Scientist: The target is a DRBM domain-containing protein from Coniophora puteana: MAEKKLPLHQAQNTGMPNGQHNKMDLNNFLQSLPNGSLLKASGASWGMAEKGPDHDRIWRATLTIAGRTWHGEARTKRDAEDVAAAEALAALKNQ
The starting antibody Fv, numbered sequentially along each chain, is: VH: QVQLQESGPGLVAPSQSLSITCTVSGFSLSSSIVNWVRQPPGKGLEWLGMISKDGSTGYNSALKSRLSISKDNSKSQVFLKMNSLHTDDTARYYCARISLSNDTYWGQGTTVTVSS VL: DIVLTQSPASLSASVGETVTITCRASGNVFNFLAWYQQKQGKSPQLLVYYASKLKDGVPSRFSGSGSGTQYSLKINSLQPDDFGSYYCQHLYDLQTFGGGTKLEIK

Computed backbone of the complex, before any changes:
């Protein structure tokens, strides 16, 4: 696993608020909202596509919540999702 | 094409219950969220509540004790029930698919008059 | 629950004027704010979503702005067709409407 695909660390680095936690943080945020919240009721919907030529492939994640979309691109599907989740968190919670 | 249409009783006596049906087409209730909104004559819009994809509901806190929202996915119908009607519940009642985006649709509304 | 206070409650203006309607939230709604136009006897029509994004087909003389707890709808070069009522709605924690603004053409 290449360190470079994020300033990635092993799962044991629990103090790092990096890209690997944004998808979980997004889910926790949505769950904290009251019943009747459009954001909560919508939940997160994910799409995934690969881009680029065979020798330089990347992944593009698309996150949809209540009709609003965010995108993330990365070398792995997980990292692409985490980028999109970070963008959504910035828009949904004043971060 | 997305459409929502409300059907209600027209006239209801005070203290009785109101039942309104929203029939939808052009989308699936199992993947959508439907809201109820009302508007008393000459007054503003008031959100009543909603039903989510999985049947979970949320309500306007001032009206929660009197409201019940349910649906039948196979019939493409959403139901609003309001108990213990007052004359102040006289309004036009709408169902709507509301989103954080361009994709928001309203029914034409149905008028309910609460009168002796 | 977050309450929206919309002002003014009514407004008279001439064709060609620019008007601004405001919507104040009792708590941060994080730009999850929509504006609707409602003509007499019709259903509400979406004008603006996410505070500043114009719905497809809405004339560019309409614009939304604001953040946090303060939001505005601006109508440049008012046209006769702009007569009607306007509502803000937040979509953050619950879904609440402002009290409305009735826009009358002089």
């Amino acid at each position: 696993m290449a360190e470079k695909k994020l300033p990635l660390h092993q799962a044991q680095n629990t103090g790092m608020p990096n890209g690997q936690h944004n998808k979980m943080d997004l889910n926790n945020f949505l769950q904290s909202l009251p019943n009747g919240s459009l954001l909560k009721a919508s939940g997160a919907s994910w799409g995934m596509a690969e881009k680029g030529p065979d020798h330089d492939r990347i992944w593009r994640a698309t996150l949809t919540i209540a009709g609003r979309t965010w995108h993330g691109e990365a070398r792995t599907k997980r990292d692409a999702e985490d980028v999109a989740a970070a963008e959504a968190l910035a828009a949904l919670k004043n971060q | 094409q997305v459409q929502l249409q409300e059907s209600g009783p027209g006239l209801v006596a005070p203290s009785q219950s109101l039942s309104i049906t929203c029939t939808v087409s052009g989308f699936s209730l199992s993947s959508s969220i439907v809201n109820w909104v009302r508007q008393p004559p000459g007054k503003g819009l008031e959100w009543l509540g909603m039903i989510s994809k999985d049947g979970s509901t949320g309500y306007n806190s001032a009206l929660k004790s009197r409201l019940s929202i349910s649906k039948d996915n196979s019939k493409s119908q959403v139901f609003l029930k309001m108990n213990s009607l007052h004359t102040d519940d006289t309004a036009r009642y709408y169902c709507a698919r509301i989103s954080l985006s361009n994709d928001t649709y309203w029914g034409q509304g149905t008028t309910v008059t609460v009168s002796s | 629950d977050i309450v929206l206070t919309q002002s003014p409650a009514s407004l008279s203006a001439s064709v060609g004027e620019t008007v601004t309607i405001t919507c104040r939230a009792s708590g941060n709604v994080f730009n999850f704010l929509a504006w609707y136009q409602q003509k007499q006897g019709k259903s509400p029509q979406l004008l603006v979503y996410y505070a500043s994004k114009l719905k497809d087909g809405v004339p560019s003389r309409f614009s939304g702005s604001g953040s946090g707890t303060q939001y505005s709808l601006k109508i440049n070069s008012l046209q006769p067709d702009d007569f009607g009522s306007y509502y803000c709605q937040h979509l953050y924690d619950l879904q609440t409407f402002g009290g409305g603004t009735k826009l009358e053409i002089k």

Colleague: Every structure and outcome here is a computed view of the interface, not a laboratory measurement.

Scientist: Does L to H at light-chain position 94 enhance affinity over the starting design, our reference?

Colleague: No, predicted affinity drops. Both side chains rest against the target's loop residues P34 and G36, so the more polar histidine may simply suit that nonpolar surface less.

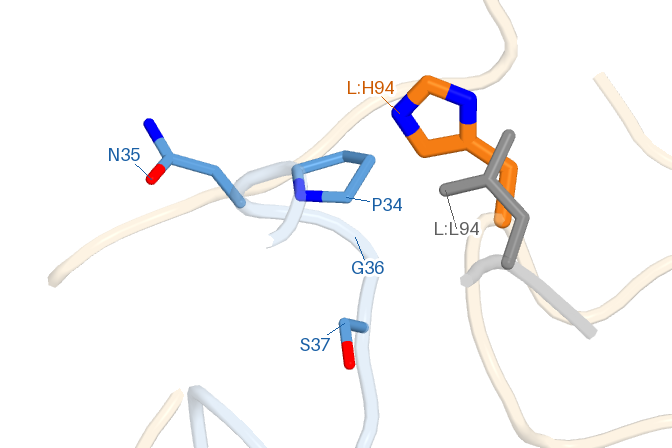
L to H at light-chain position 94 beside target P34 to S37, with the old side chain gray, the new one orange and the target blue. Here and below, any dashes link polar atoms that lie close in one sampled model; the text counts only contacts that most of the models share.

Scientist: What happens with Y to I at light-chain position 92?

Colleague: Predicted binding weakens. The CDR-L3 backbone keeps its hydrogen bond to target S37, but isoleucine loses the tyrosine's packing against target F29. It probably lacks the ring's reach.

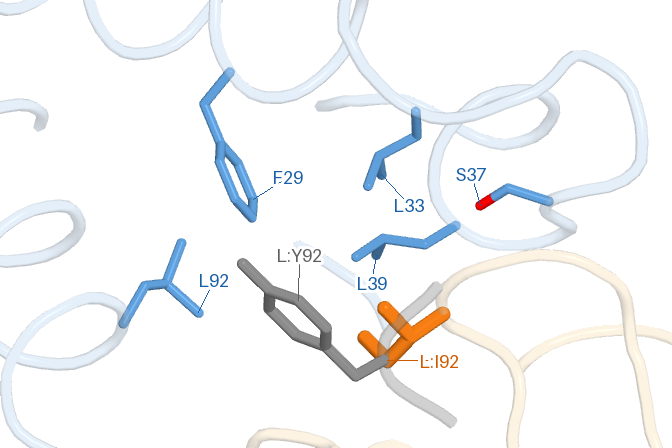
Y to I at light-chain position 92, with target F29, S37 and L39.

Scientist: Would S to R at heavy-chain position 99 disrupt binding?

Colleague: Yes, it is predicted to weaken it. Serine and arginine both only graze target L38 and A66, so the contacts don't explain the loss.

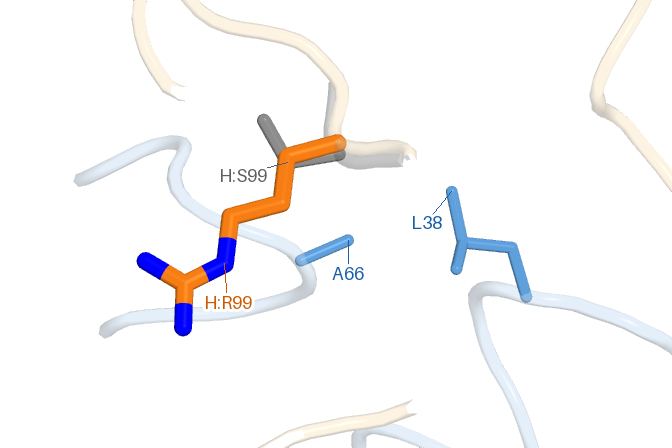
S to R at heavy-chain position 99, with target L38 and A66.

Scientist: Is L to H at heavy-chain position 100 an upgrade or a downgrade?

Colleague: Neither; the prediction is about level, so the reference stays. This CDR-H3 leucine packs against target L38, L39 and A66, with a backbone hydrogen bond to A66. Histidine only brushes L38 and A66, which suggests those contacts are dispensable here.

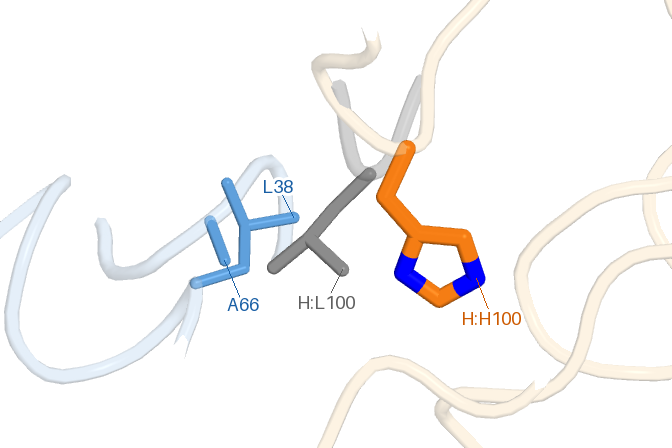
L to H at heavy-chain position 100 near target L38 and A66, with the old binder laid onto the new pose.

Scientist: Does affinity rise with G to R at heavy-chain position 58, plus L to H at light-chain position 91 and Y to K at light-chain position 92?

Colleague: No, predicted affinity falls sharply, and no reliable binding arrangement emerges. In the reference, light-chain L91 and Y92 cover target L38 and F29. Polar replacements may suit those hydrophobic partners poorly, but no single substitution can be blamed.

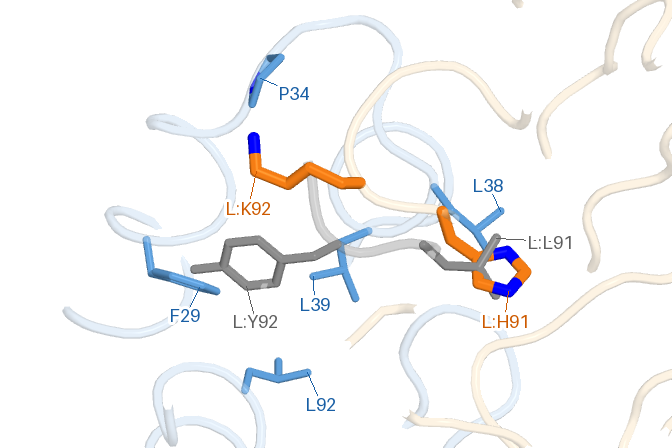
L to H and Y to K at light-chain positions 91 and 92, with target F29, L38 and L39.

Scientist: What about I to F at heavy-chain position 33, M to Y at heavy-chain position 50 and D to L at light-chain position 93?

Colleague: Modelled binding gets much weaker, with the antibody's placement uncertain. Heavy-chain I33 and M50 both lie against target A41 in the reference, and two aromatic rings might crowd that helix. The light-chain substitution, beside target P34, could also contribute.

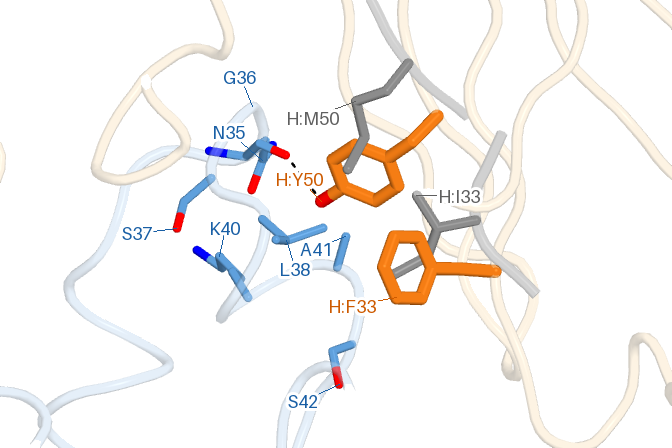
I to F and M to Y at heavy-chain positions 33 and 50, with target G36, L38, A41 and S42.

Scientist: Would G to N at heavy-chain position 58 disrupt binding?

Colleague: No, it enhances predicted binding and becomes the reference. Glycine only skims target N35 and G36, whereas asparagine's amide hydrogen-bonds to the N35 backbone. Light-chain L91 also gains a backbone hydrogen bond with target L38. Either may help secure this stretch of the target.

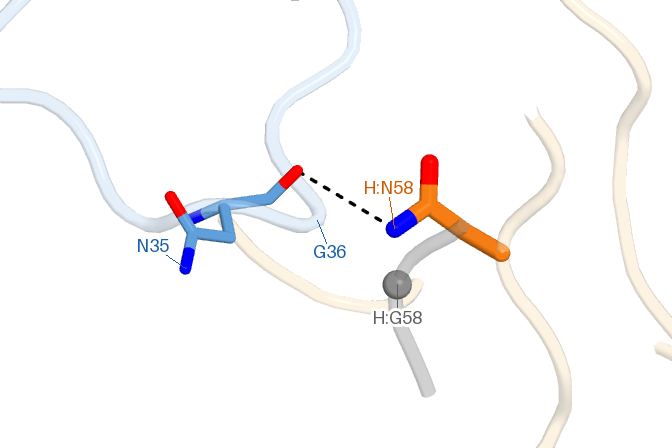
G to N at heavy-chain position 58, with target N35 and G36.

Scientist: How would you rate T to A at heavy-chain position 57, L to P at heavy-chain position 100 and D to G at light-chain position 93?

Colleague: A large predicted downgrade. Heavy-chain position 57 has no lasting contact either way. Proline has no amide hydrogen to donate, and the backbone bond to target A66 disappears. Glycine gives up the packing on target P34, and light-chain L91 loses its bond to target L38. Their shares of the damage are unclear.

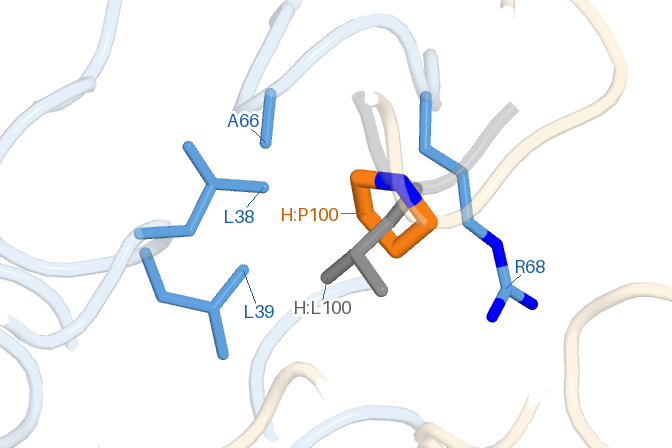
L to P at heavy-chain position 100, with target L38, L39, A66 and R68.

Scientist: Does N to Q at light-chain position 31 enhance affinity?

Colleague: No, computed affinity is diminished. This CDR-L1 asparagine hydrogen-bonds to the target's terminal Q95. Glutamine still touches it but loses the bond, perhaps because the extra carbon misplaces the amide.

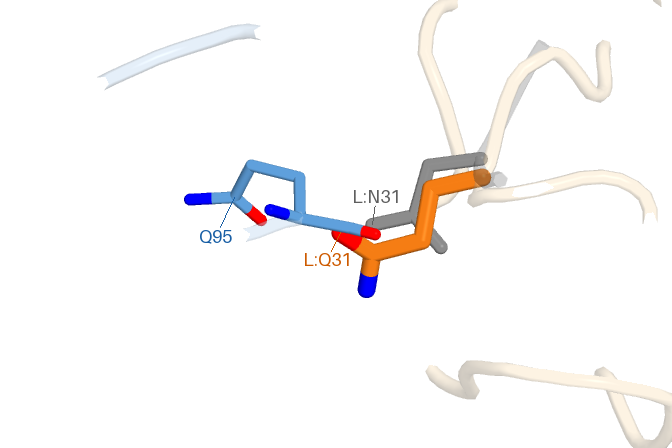
N to Q at light-chain position 31, with target Q95.

Scientist: What happens with I to L, S to Y and S to P at heavy-chain positions 33, 52 and 99?

Colleague: Predicted binding gets far weaker, leaving no dependable model of the complex. Heavy-chain I33 normally packs against target L38, A41 and S42, while the serines make only glancing contact. A bulky tyrosine beside target A41 or a proline reshaping CDR-H3 could be responsible, as could the altered branching of leucine.

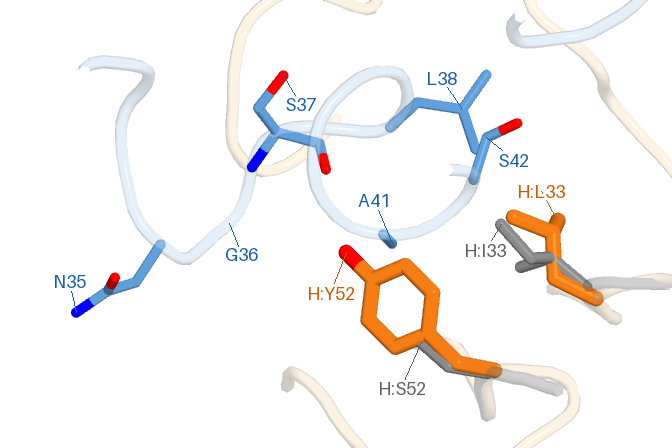
I to L and S to Y at heavy-chain positions 33 and 52 near target L38, A41 and S42, with the variant laid onto the earlier pose.

Scientist: Would N to S at heavy-chain position 58, with L to P at light-chain position 91 and L to F at light-chain position 94, disrupt binding?

Colleague: Yes, severely in the prediction, which settles on no clear arrangement. All three original residues hold one target segment, at N35, L38 and G36 respectively. Proline may distort the backbone that bonds to L38, and phenylalanine may crowd G36.

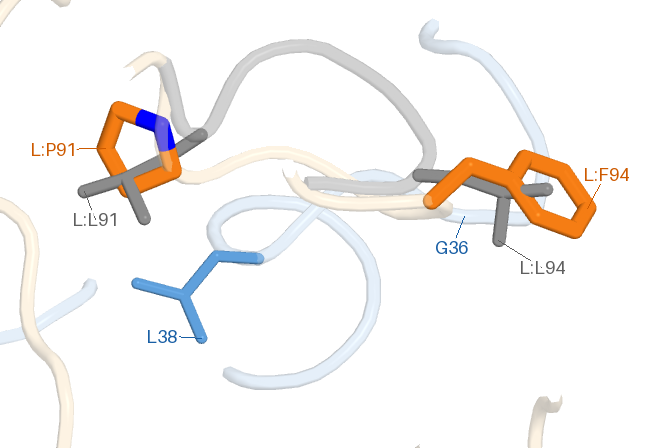
L to P and L to F at light-chain positions 91 and 94 near target G36 and L38, with the variant laid onto the earlier pose.

Scientist: Is S to E at heavy-chain position 99, with D to E at light-chain position 93, an upgrade or a downgrade?

Colleague: A predicted downgrade. The light-chain glutamate keeps the packing on target P34, and the heavy-chain one gains packing on target A66 and a hydrogen bond to the G67 backbone. But heavy-chain S101 and N58 lose their bonds to target G67 and N35, which may outweigh the gain.

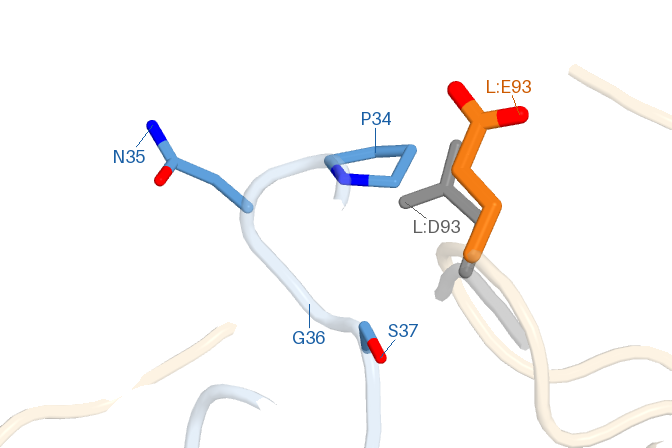
D to E at light-chain position 93, with target P34 to S37.

Scientist: Do Y to H at light-chain position 50 and L to V at light-chain position 94 enhance affinity?

Colleague: Yes, predicted affinity is enhanced, and both carry forward. The CDR-L2 tyrosine packs against target R68 and Q95 and bonds to the A91 backbone. Histidine instead hydrogen-bonds to R68, on a target strand, while valine eases away from target G36. Smaller side chains may fit better, though neither earns the credit alone.

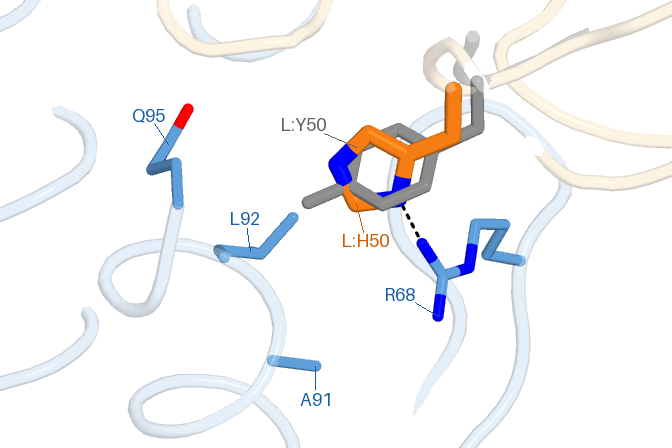
Y to H at light-chain position 50, with target R68, A91, L92 and Q95.

Scientist: What happens with S to T, T to A and N to G at heavy-chain positions 56, 57 and 58?

Colleague: Predicted binding improves, making this the reference. The pose shifts, and two CDR-H2 positions without steady contacts now engage target N35: T56 packs against it and A57 bonds to it through the backbone. Heavy-chain N58 already lacks its hydrogen bond in the preceding design, so returning to glycine plausibly costs little.

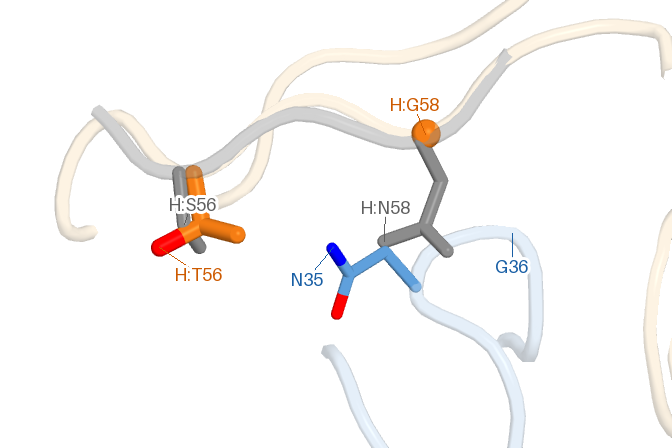
S to T and N to G at heavy-chain positions 56 and 58 near target N35 and G36, with the old binder laid onto the new pose.

Scientist: Would Q to Y at light-chain position 95 disrupt binding?

Colleague: Yes, predicted binding collapses, with no trustworthy pose. The glutamine hydrogen-bonds to the backbone of target G36, and a rigid, larger ring probably cannot do that in the same space.

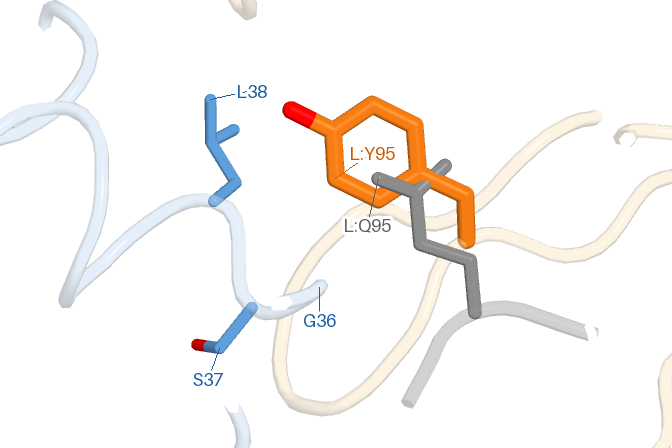
Q to Y at light-chain position 95, with target G36, S37 and L38.

Scientist: Where do we land with A to Y and G to S at heavy-chain positions 57 and 58, plus H to Y at light-chain position 50?

Colleague: Well below the reference in the prediction. The pose moves, and heavy-chain positions 56 and 57 release target N35. The light-chain tyrosine trades contacts with target A66 and R68 for backbone bonds to target A91, L92 and Q95. Those bonds apparently don't compensate.

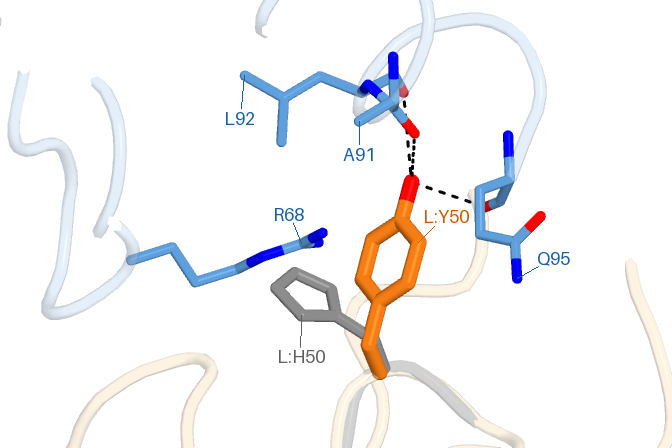
H to Y at light-chain position 50 near target R68, A91, L92 and Q95, with the old binder laid onto the new pose.

Scientist: Does affinity rise with S to T at heavy-chain position 52, F to L at light-chain position 30 and Y to I at light-chain position 92?

Colleague: No, predicted affinity is greatly diminished. Threonine, like serine, hardly meets target A41. Leucine loses the ring's packing on target A91, K93 and N94, while isoleucine loses target L39 and a hydrogen bond to the target L92 backbone. Both rings plausibly matter, although the bonds to target N35 and G36 also vanish.

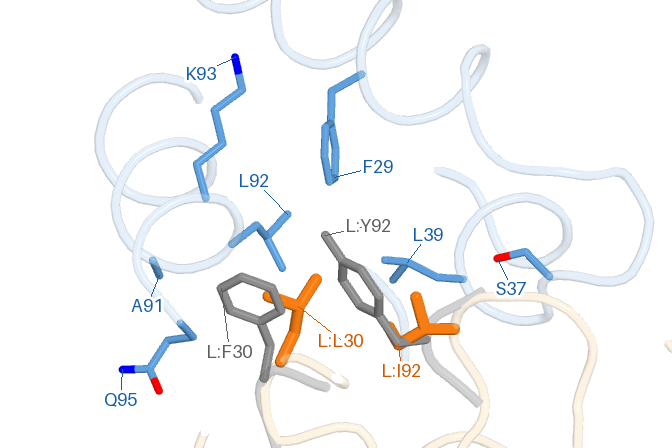
F to L and Y to I at light-chain positions 30 and 92, with target F29, L39 and A91 to K93.

Scientist: Which design comes out best overall?

Colleague: The one with heavy-chain T56 and A57 and light-chain H50 and V94, with heavy-chain position 58 back at glycine. It is predicted to bind far better than the start, through a confidently modelled interface: VH: QVQLQESGPGLVAPSQSLSITCTVSGFSLSSSIVNWVRQPPGKGLEWLGMISKDGTAGYNSALKSRLSISKDNSKSQVFLKMNSLHTDDTARYYCARISLSNDTYWGQGTTVTVSS VL: DIVLTQSPASLSASVGETVTITCRASGNVFNFLAWYQQKQGKSPQLLVYHASKLKDGVPSRFSGSGSGTQYSLKINSLQPDDFGSYYCQHLYDVQTFGGGTKLEIK

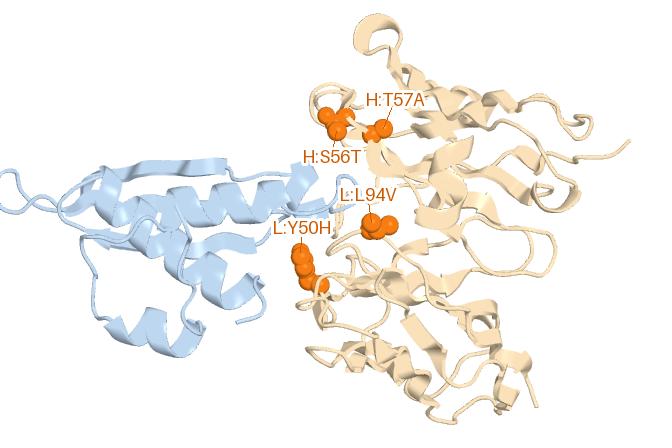
The final complex, with the target pale blue, the binder pale orange and side chains that differ from the start as orange spheres.

Scientist: So what does this target want from a binder?

Colleague: The predictions favor a close hold on target P34 to L38. That means hydrogen bonds from light-chain Q95 and from the backbones of light-chain L91, light-chain Y92 and heavy-chain A57, supported by compact side chains at heavy-chain position 56 and light-chain position 94. They also favor aromatics at light-chain positions 30, 32 and 92 around target L39 and L92, histidine at light-chain position 50 beside target R68, and nonpolar heavy-chain I33 and M50 against target A41.

They disfavor tyrosine at light-chain position 95, histidine at light-chain position 94, isoleucine at light-chain position 92, glutamine at light-chain position 31 and arginine at heavy-chain position 99. Prolines in either CDR3 and added rings in CDR-H2 also look risky, though that evidence comes only from combined substitutions.